Client: The target is a HEPN domain-containing protein from Candidatus Woesearchaeota, possibly one domain of a longer chain. The binder is a 73-residue minibinder, and I want to know which edits improve it.
Target sequence: MSQASNKVKWCLNKAKRELEEIGMHRGLIEQEQDFKSASLHLAKARHNLKAALFFQKNNYSDWSASAFFYCVYHCFLAVLRKFGYESRNQECTIAVMEMLKEQGKIEIDGRFISTLKISQAKEDEHSIIKIREDFQYGTDVEFHRKEEFEKLAQMCKEAIEATSKIVFSK
Starting binder sequence: MKLTAKELFKRFLASNDPDEKVDILLEMARVADLNNKHVLAAMYYFKHFYVKNGQPDKFSDLILRVFEVAKSK

Here is the predicted structure of the unmutated complex.
């Protein structure tokens, strides 16, 4: 059993325990496939990309990085909904994406997953940690990083396209 | 002991504990406030609130609402 599959089981058990103890959860639930919800998440991903580009263009840079992050995150939530998962936890969302990729059920660039988590093996890749800091942080103080924002925008476009293929395929 | 924003962010990414991550978001808001980055602080306060309540996608809705209002001006 893979590390990702073990994390998914932990996430499912966490949600079950939390529901029993406090009546709500911040984990992962298995449920029926929901293409409507997957489509709505994909629409939110596209909307966040538009927001990110607008915020960056109009000097709302502190909001643009968050919008880029939620573009990718909603792509992942769309995939989860396609495969019968509902997640309220970022780490659980990533674990399901990793598990689905390992199982051959989805084809996505590992870069999308790495963007939402720390990648220790890629520290020498220009600014992966720095890109994640800005992506998660929403800082606006480093506008000399125009090339990095363009890379994020392109990555988001690619993530949306890959997600659309996954959600609308049989 | 006061962690920098960068150190808090690294701890946020490294944490596997959702409750710790929620607490770190609040500290990031406080650090931003202390550095007069009040718009950034507001973002982290709202993110903290929605993540704490198991509603991280509602923070995305806030982002989109801000976008639509700003676009209409």
């Amino acid at each position: 059993m893979s590390q990702a599959s073990n994390k998914v089981k932990w996430c499912l058990n966490k949600a079950k325990r939390e529901l029993e103890e406090i009546g709500m959860h911040r984990g992962l639930i298995e449920q029926e496939q929901d293409f409507k919800s997957a489509s709505l998440h994909l629409a939110k991903a596209r909307h966040n990309l538009k927001a990110a580009l607008f915020f960056q263009k109009n000097n709302y840079s502190d909001w643009s990085a968050s919008a880029f992050f939620y573009c990718v995150y909603h792509c992942f939530l769309a995939v989860l909904r396609k495969f019968g998962y509902e997640s309220r936890n970022q780490e659980c969302t990533i674990a399901v994406m990793e598990m689905l990729k390992e199982q051959g059920k989805i084809e996505i660039d590992g870069r999308f997953i790495s963007t939402l988590k720390i990648s220790q093996a890629k520290e020498d890749e220009h600014s992966i940690i720095k890109i994640r800091e800005d992506f998660q942080y929403g800082t606006d103080v480093e506008f000399h990083r125009k090339e990095e924002f363009e890379k994020l925008a392109q990555m988001c476009k690619e993530a949306i396209e890959a997600t659309s293929k996954i959600v609308f395929s049989k | 002991m006061k962690l920098t924003a960068k150190e808090l962010f690294k701890r946020f990414l490294a944490s596997n504990d959702p409750d710790e991550k929620v607490d770190i978001l609040l500290e990031m808001a406080r650090v931003a406030d202390l550095n007069n980055k009040h718009v950034l602080a507001a973002m982290y306060y709202f993110k903290h609130f929605y993540v704490k309540n198991g509603q991280p996608d509602k923070f995305s809705d806030l982002i989109l609402r801000v976008f639509e209002v700003a676009k209409s001006k």

Client: Where does the starting design sit on the target?

Consultant: Mostly on a helical surface of the target, through the binder's helix 4. There, I63 lies against the target's F55, W63, S66, A67 and Y70, and F67 against H47, K50, A51, F54 and F55. F59 meets Y70, while L64 meets H47 and N48. Polar contacts surround this greasy core: S60 hydrogen-bonds to the target's N48 and H74, E68 to H47, and D61 forms a salt bridge with K44. Helix 3 adds V39 against W63 and L40 against D62. Structures and binding effects alike are computer predictions, not measurements, so whether any of these designs really binds is unknown. The starting design is the first incumbent, and a mutant replaces it only if the calculation favors it.

Client: Take M43->Y on helix 3 together with F67->P on helix 4. What happens?

Consultant: This mutant is computed to be unfavorable, so the incumbent stays. M43 only grazes the target's D62, W63 and S66, whereas F67 is buried among H47, K50, A51, F54 and F55. With both edits the model no longer settles on a placement, so no new contacts can be read. Proline cannot supply phenylalanine's broad aromatic surface, which may contribute, but the pair doesn't separate the two effects.

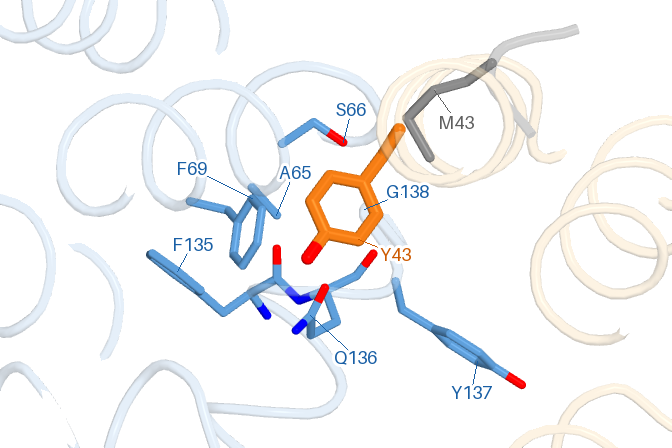
M43->Y laid onto the earlier design's pose, old side chain gray and new one orange, with the target's S66, F135 and Y137 among the residues in blue. The close-ups each come from a single predicted structure, whose polar contacts are dashed; a bond that most other predictions lack is treated as absent in the text.

Client: Next, L64->V and K71->V, both on helix 4.

Consultant: Predicted affinity decreases, and neither edit is kept. In the incumbent, L64 rests on the target's H47 and N48, and K71 lies along F54. The mutant has no dependable pose, so what the valines touch is unknown. Valine is smaller than either original side chain, so lost contact surface is a plausible reason, though not one that can be assigned to a single position.

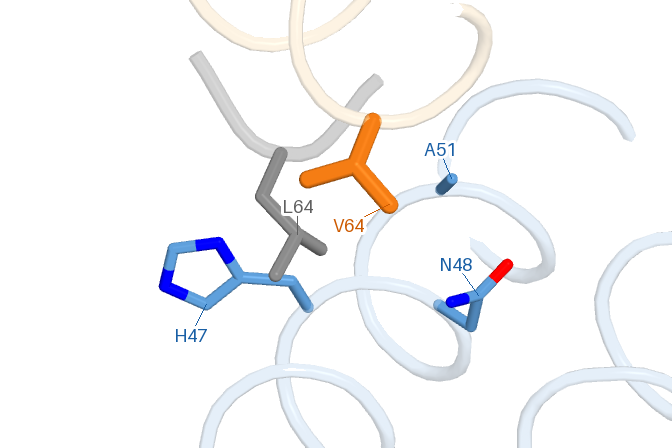
L64->V beside the target's H47, N48 and A51.

Client: What about F59->K with I63->N, again on helix 4?

Consultant: The calculation disfavors it, and the incumbent is unchanged. F59 covers the target's Y70, and I63 reaches F55, W63, S66, A67 and Y70. Both edits put polar side chains where greasy ones had been, and the predicted placement becomes unreliable. A likely reason is that lysine and asparagine are poor company for such a nonpolar, aromatic patch. How much each edit costs can't be told from the pair.

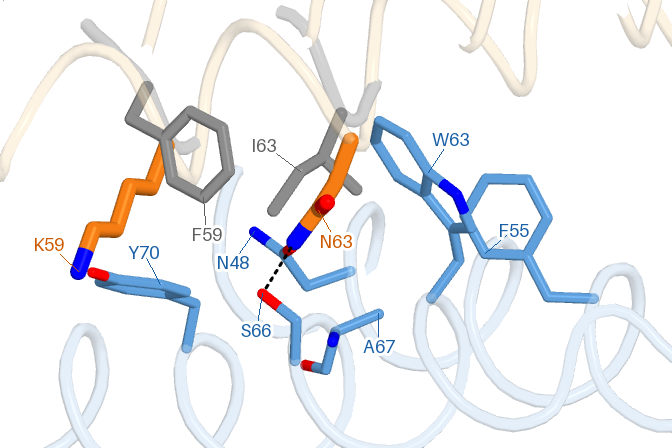
I63->N and F59->K, with the target's F55, W63 and Y70 among the residues drawn.

Client: Now D19->S on helix 2, with L64->F on helix 4.

Consultant: Computed to be unfavorable, this mutant is set aside. D19 has no steady contact with the target, while L64 sits on H47 and N48. Phenylalanine keeps position 64 nonpolar but makes it bulkier, and the model gives no trustworthy pose to show where the ring goes. Poor fit is possible, but the edit at D19 prevents a firm conclusion.

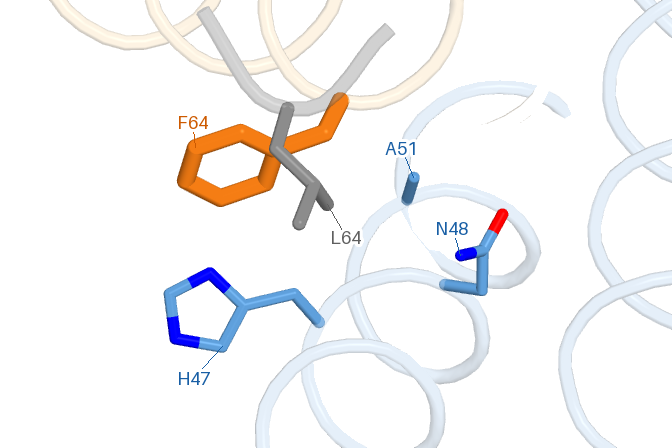
L64->F beside the target's H47, N48 and A51.

Client: And A14->S on helix 1 with D19->Q on helix 2?

Consultant: Predicted affinity falls here too, so the incumbent stands. Neither A14 nor D19 steadily touches the target beforehand, and the mutant's placement is too uncertain to show new contacts. The interface therefore doesn't explain the loss.

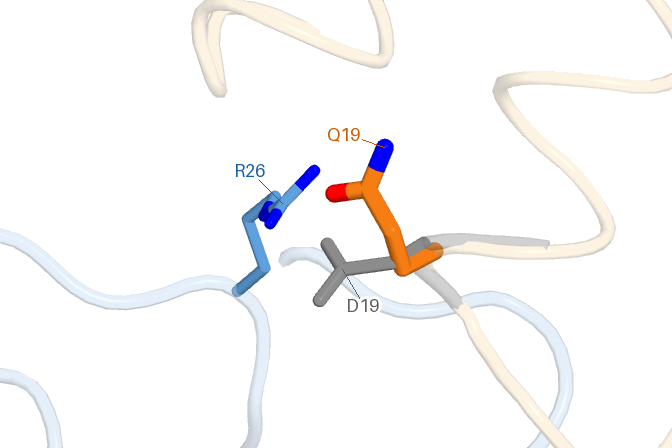
D19->Q laid onto the earlier design's pose, with the target's R26.

Client: Try D57->N and F59->L, both on helix 4.

Consultant: The calculation disfavors this pair, and nothing is carried forward. D57 makes no steady contact, whereas F59 lies against the target's Y70. Leucine stays greasy but lacks an aromatic ring, which may weaken the match to that tyrosine. The pose is again unsettled, and D57->N could share the blame.

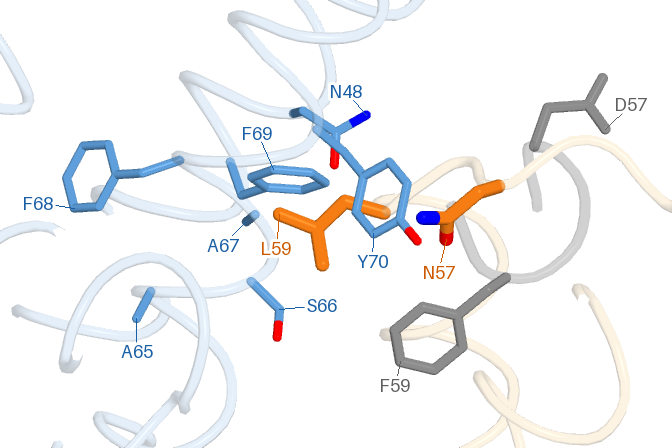
F59->L and D57->N laid onto the earlier design's pose, with the target's N48, S66 and Y70 among the residues drawn.

Client: How does K6->E on helix 1 fare with K47->M on helix 3?

Consultant: It is computed to be unfavorable, and the incumbent remains. K6 contributes a hydrogen bond from its backbone to the target's Y137, and K47 has no steady contact. No reliable pose shows whether that bond survives. Because it comes from the backbone rather than the lysine side chain, the contacts don't explain the drop.

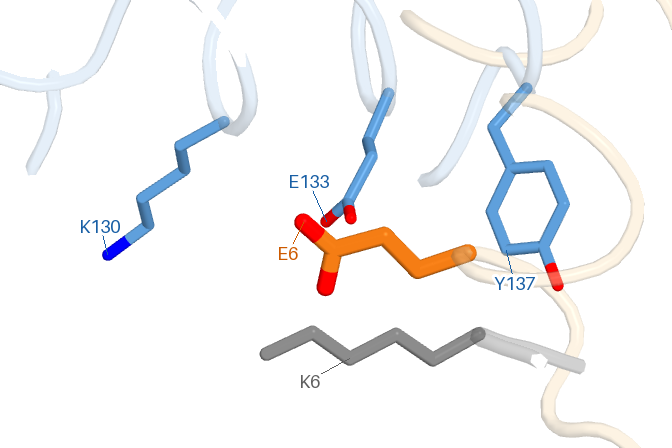
K6->E laid onto the earlier design's pose, with the target's K130, E133 and Y137.

Client: Then K47->A on helix 3 with D57->E on helix 4.

Consultant: Predicted affinity decreases, leaving the incumbent in place. Neither original side chain steadily meets the target, and the mutant's placement isn't dependable. Nothing in the contacts accounts for the result.

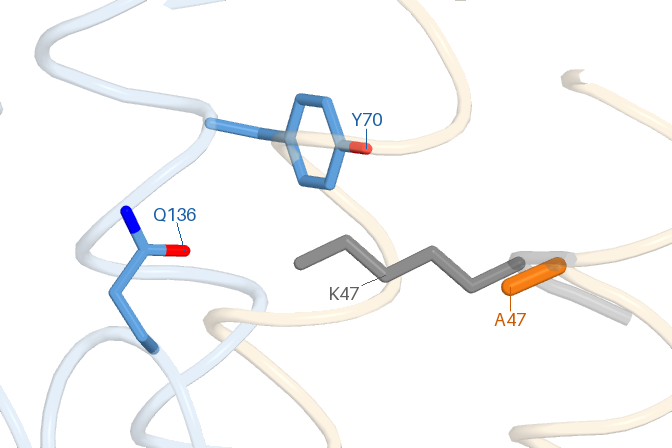
K47->A laid onto the earlier design's pose, with the target's Y70 and Q136.

Client: What do Y44->E on helix 3 and E68->Y on helix 4 do together?

Consultant: They are disfavored by the calculation and go no further. Y44 has only a marginal contact with the target's Q136, but E68 hydrogen-bonds to H47 and lies against it. Losing that polar partnership could hurt, yet the uncertain pose hides what Y68 does, and the pair can't be split.

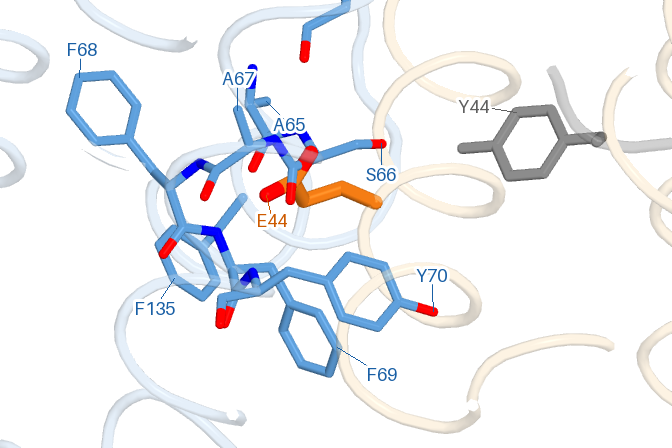
Y44->E laid onto the earlier design's pose, with the target's W63, Y70 and F135 among the residues drawn.

Client: Consider L64->D alone.

Consultant: This single edit is computed to be unfavorable, so L64 stays. The leucine's contacts are with the target's H47 and N48, and with aspartate the model loses confidence in the placement. A short, negatively charged side chain probably can't replace leucine's greasy contact. Here the effect does belong to position 64.

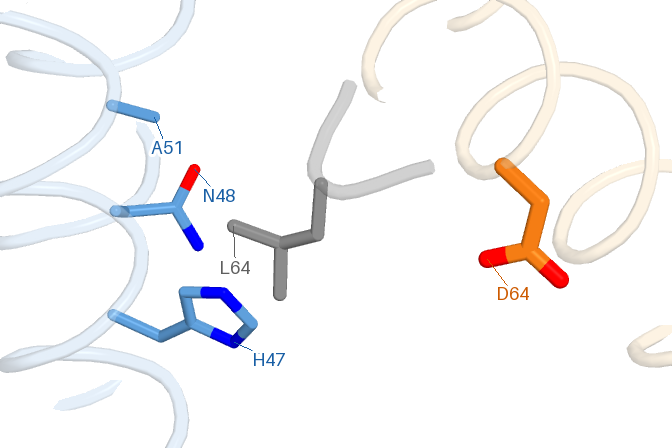
L64->D laid onto the earlier design's pose, with the target's H47, N48 and A51.

Client: And M43->F alone, on helix 3?

Consultant: Predicted affinity increases greatly, and this mutant becomes the incumbent. Where M43 only grazed the target's D62, W63 and S66, F43 settles firmly against all three. The whole pose shifts, and I63 gives up its contact with A67. The likely reason is that a flat aromatic ring suits W63 better than methionine's thin, flexible chain does. F43 is carried forward.

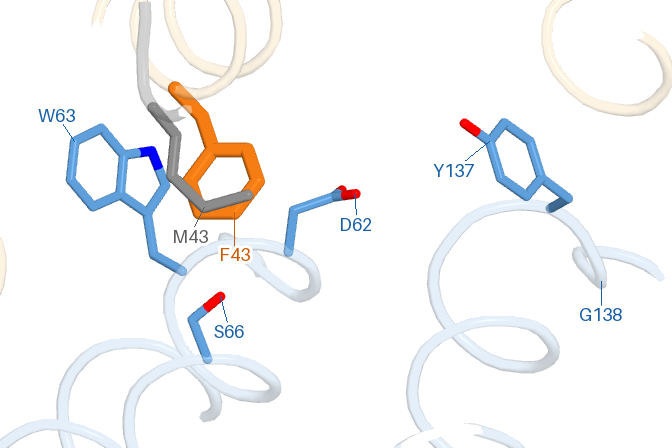
M43->F, with the target's D62, W63 and S66 among the residues drawn.

Client: Onto that, add K37->P and Y45->E, both on helix 3.

Consultant: The pair is strongly favored by the calculation and joins F43 in the new incumbent. Neither old side chain has a steady target contact. P37 now brushes F135, and E45 still touches nothing. The larger changes lie elsewhere as the pose shifts: D33 gains a hydrogen bond to the target's Y60 and L34 gains contact with F55, while V39 leaves Y60, I63 leaves W63 and V66 leaves F55. The gains around D33 and L34 may outweigh the losses, but neither edit can claim the credit.

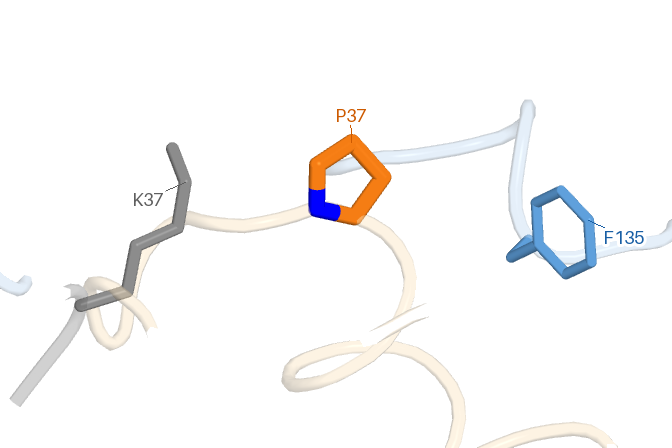
K37->P, with the old binder laid onto the new pose, beside the target's F135.

Client: What about L34->G, in the loop before helix 3, with K52->R near that helix's end?

Consultant: This mutant is computed to be far less favorable, so both edits are dropped. L34 lies against the target's F55, Y60 and W63, and its backbone hydrogen-bonds to W63. G34 keeps only the backbone bond. K52's backbone bond to R26 disappears, as do D33's bond to Y60 and V39's contact with W63. Glycine has no side chain to fill leucine's place, which probably matters, but the pair alone doesn't isolate it.

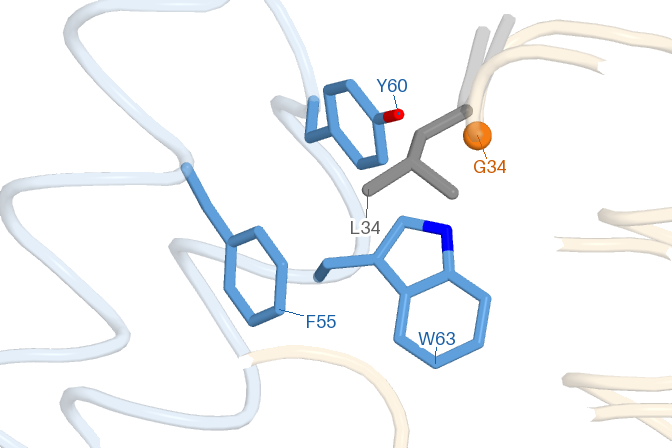
L34->G beside the target's F55, Y60 and W63.

Client: Test K52->R by itself, then.

Consultant: Predicted affinity is about the same, and the incumbent is kept. R52 retains the backbone hydrogen bond to the target's R26, though H38 loses its contact with F135. Lysine and arginine share a positive charge, and the bond comes from the backbone, so a small effect is reasonable. It also makes K52->R alone an unlikely cause of the previous mutant's large loss, which points toward L34->G or the combination.

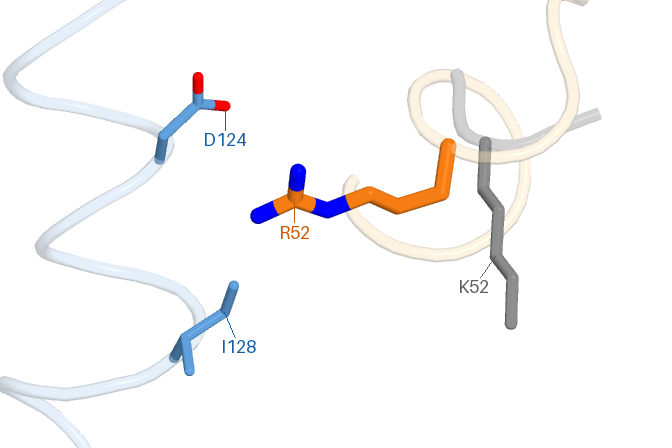
K52->R, with the target's D124 and I128.

Client: Now L40->E on helix 3.

Consultant: The calculation strongly disfavors it, and L40 is retained. That leucine covers the target's D62 and W63, whereas E40 loses both and only skims F135. Around it, D33 no longer meets Y60, and L34's backbone bond to W63 is gone. Glutamate is negatively charged, a poor substitute for leucine beside a tryptophan and a negative aspartate.

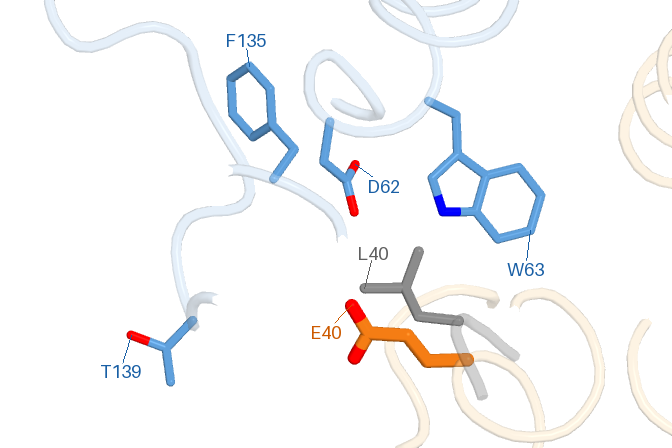
L40->E, with the target's D62, W63 and F135 among the residues drawn.

Client: Suppose L34->A in the loop goes with Y44->R on helix 3.

Consultant: Predicted affinity decreases sharply, so neither edit is adopted. A34 holds on to the target's Y60 and W63 and the backbone bond to W63, but loses F55. Y44 had hydrogen-bonded to D62 and H126 and lain against K130 as well. R44 replaces all that with a salt bridge to D62. Opposite charges do attract, but this one evidently doesn't make up for the losses, which include D33's bond to Y60. The smaller alanine may be part of the cost, though the pair leaves that open.

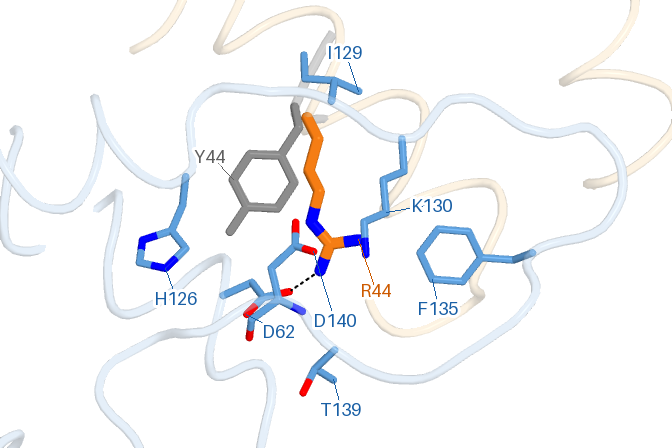
Y44->R, with the target's D62, H126 and K130 among the residues drawn.

Client: And F43->R, alone?

Consultant: It is computed to be far less favorable, and F43 stays. The phenylalanine lies against the target's D62, W63 and S66. With arginine there, the model finds no placement it can rely on. D62 might have been expected to attract the positive charge, but that apparently can't replace the nonpolar ring beside W63.

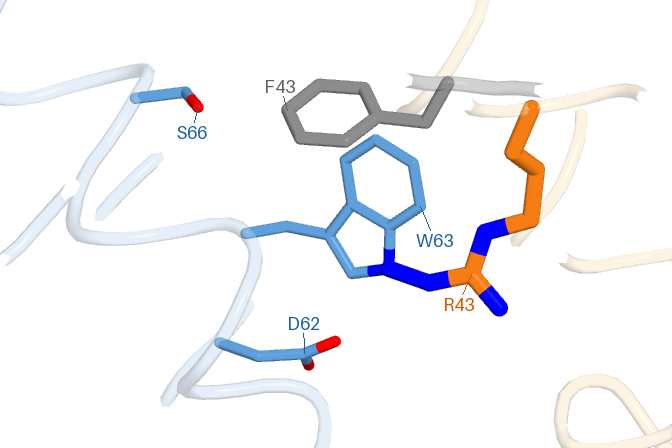
F43->R beside the target's D62, W63 and S66.

Client: Look at Y44->W on helix 3 with P56->A at the start of helix 4.

Consultant: There is little change in predicted affinity, so the incumbent isn't replaced. W44 still lies against the target's D62 but loses the hydrogen bonds to D62 and H126. A56 keeps Q90 and loses Y73. Tryptophan's large aromatic surface may offset the lost polar contacts, though compensation between the two edits is also possible.

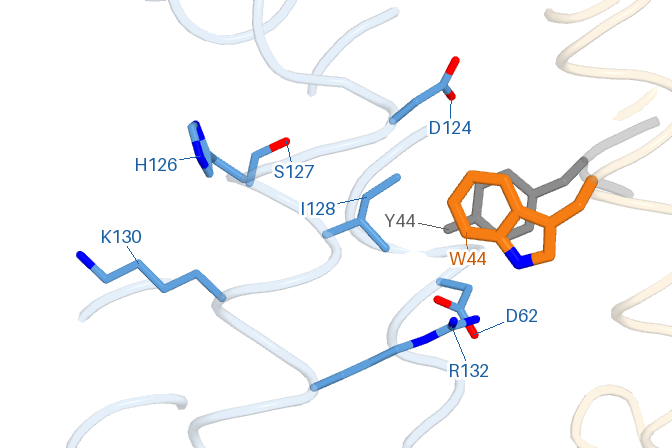
Y44->W, with the target's D62, H126 and K130 among the residues drawn.

Client: Which design stands at the end?

Consultant: The incumbent carrying M43->F, K37->P and Y45->E is the overall best, computed to be far more favorable than the starting design, with a confidently predicted interface.
Final binder sequence: MKLTAKELFKRFLASNDPDEKVDILLEMARVADLNNPHVLAAFYEFKHFYVKNGQPDKFSDLILRVFEVAKSK

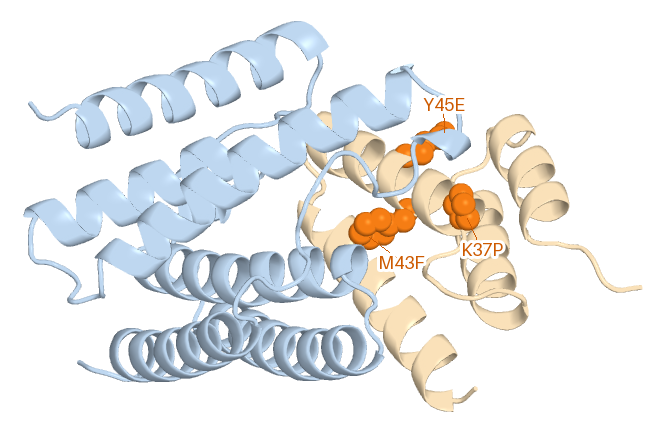
The whole final complex, target in pale blue and binder in pale orange, with the side chains that differ from the start as orange spheres.

Client: So what does this target want from a binder?

Consultant: The predictions favor a greasy, well-filled surface around the target's W63, F55 and Y70, framed by matched polar contacts.

Position 43 gives the clearest lesson: phenylalanine beats methionine against W63, and arginine fails there. Tyrosine was tried only alongside F67->P, so it remains unresolved. Position 40 needs a nonpolar side chain such as leucine, since glutamate alone is costly. Position 34 seems to want leucine's full size to reach F55, Y60 and W63; glycine and alanine both lose heavily, but only in pairs. At 64, leucine is the safest choice: aspartate is unfavorable alone, while valine and phenylalanine fail in company. Large nonpolar residues at 59, 63 and 67 fit the contacts, again with evidence only from pairs.

For the polar rim, keep D33 and N35 near Y60, S60 near N48 and H74, E68 near H47, and D61 opposite K44. In the final pose K47 also pairs with E123, a salt bridge no edit has tested there. Position 44 suits an aromatic side chain: tyrosine works and tryptophan is tolerated in its pair, while the pairs with glutamate or arginine do worse. Position 52 accepts lysine or arginine. Keep P37 and E45 together, because their separate effects are unknown.

Avoid putting charge against W63 or trimming the side chains that cover it. Don't assume that residues away from the interface are free to change, either: the pairs at 14 and 19, and at 47 and 57, lose predicted affinity without a contact to explain it.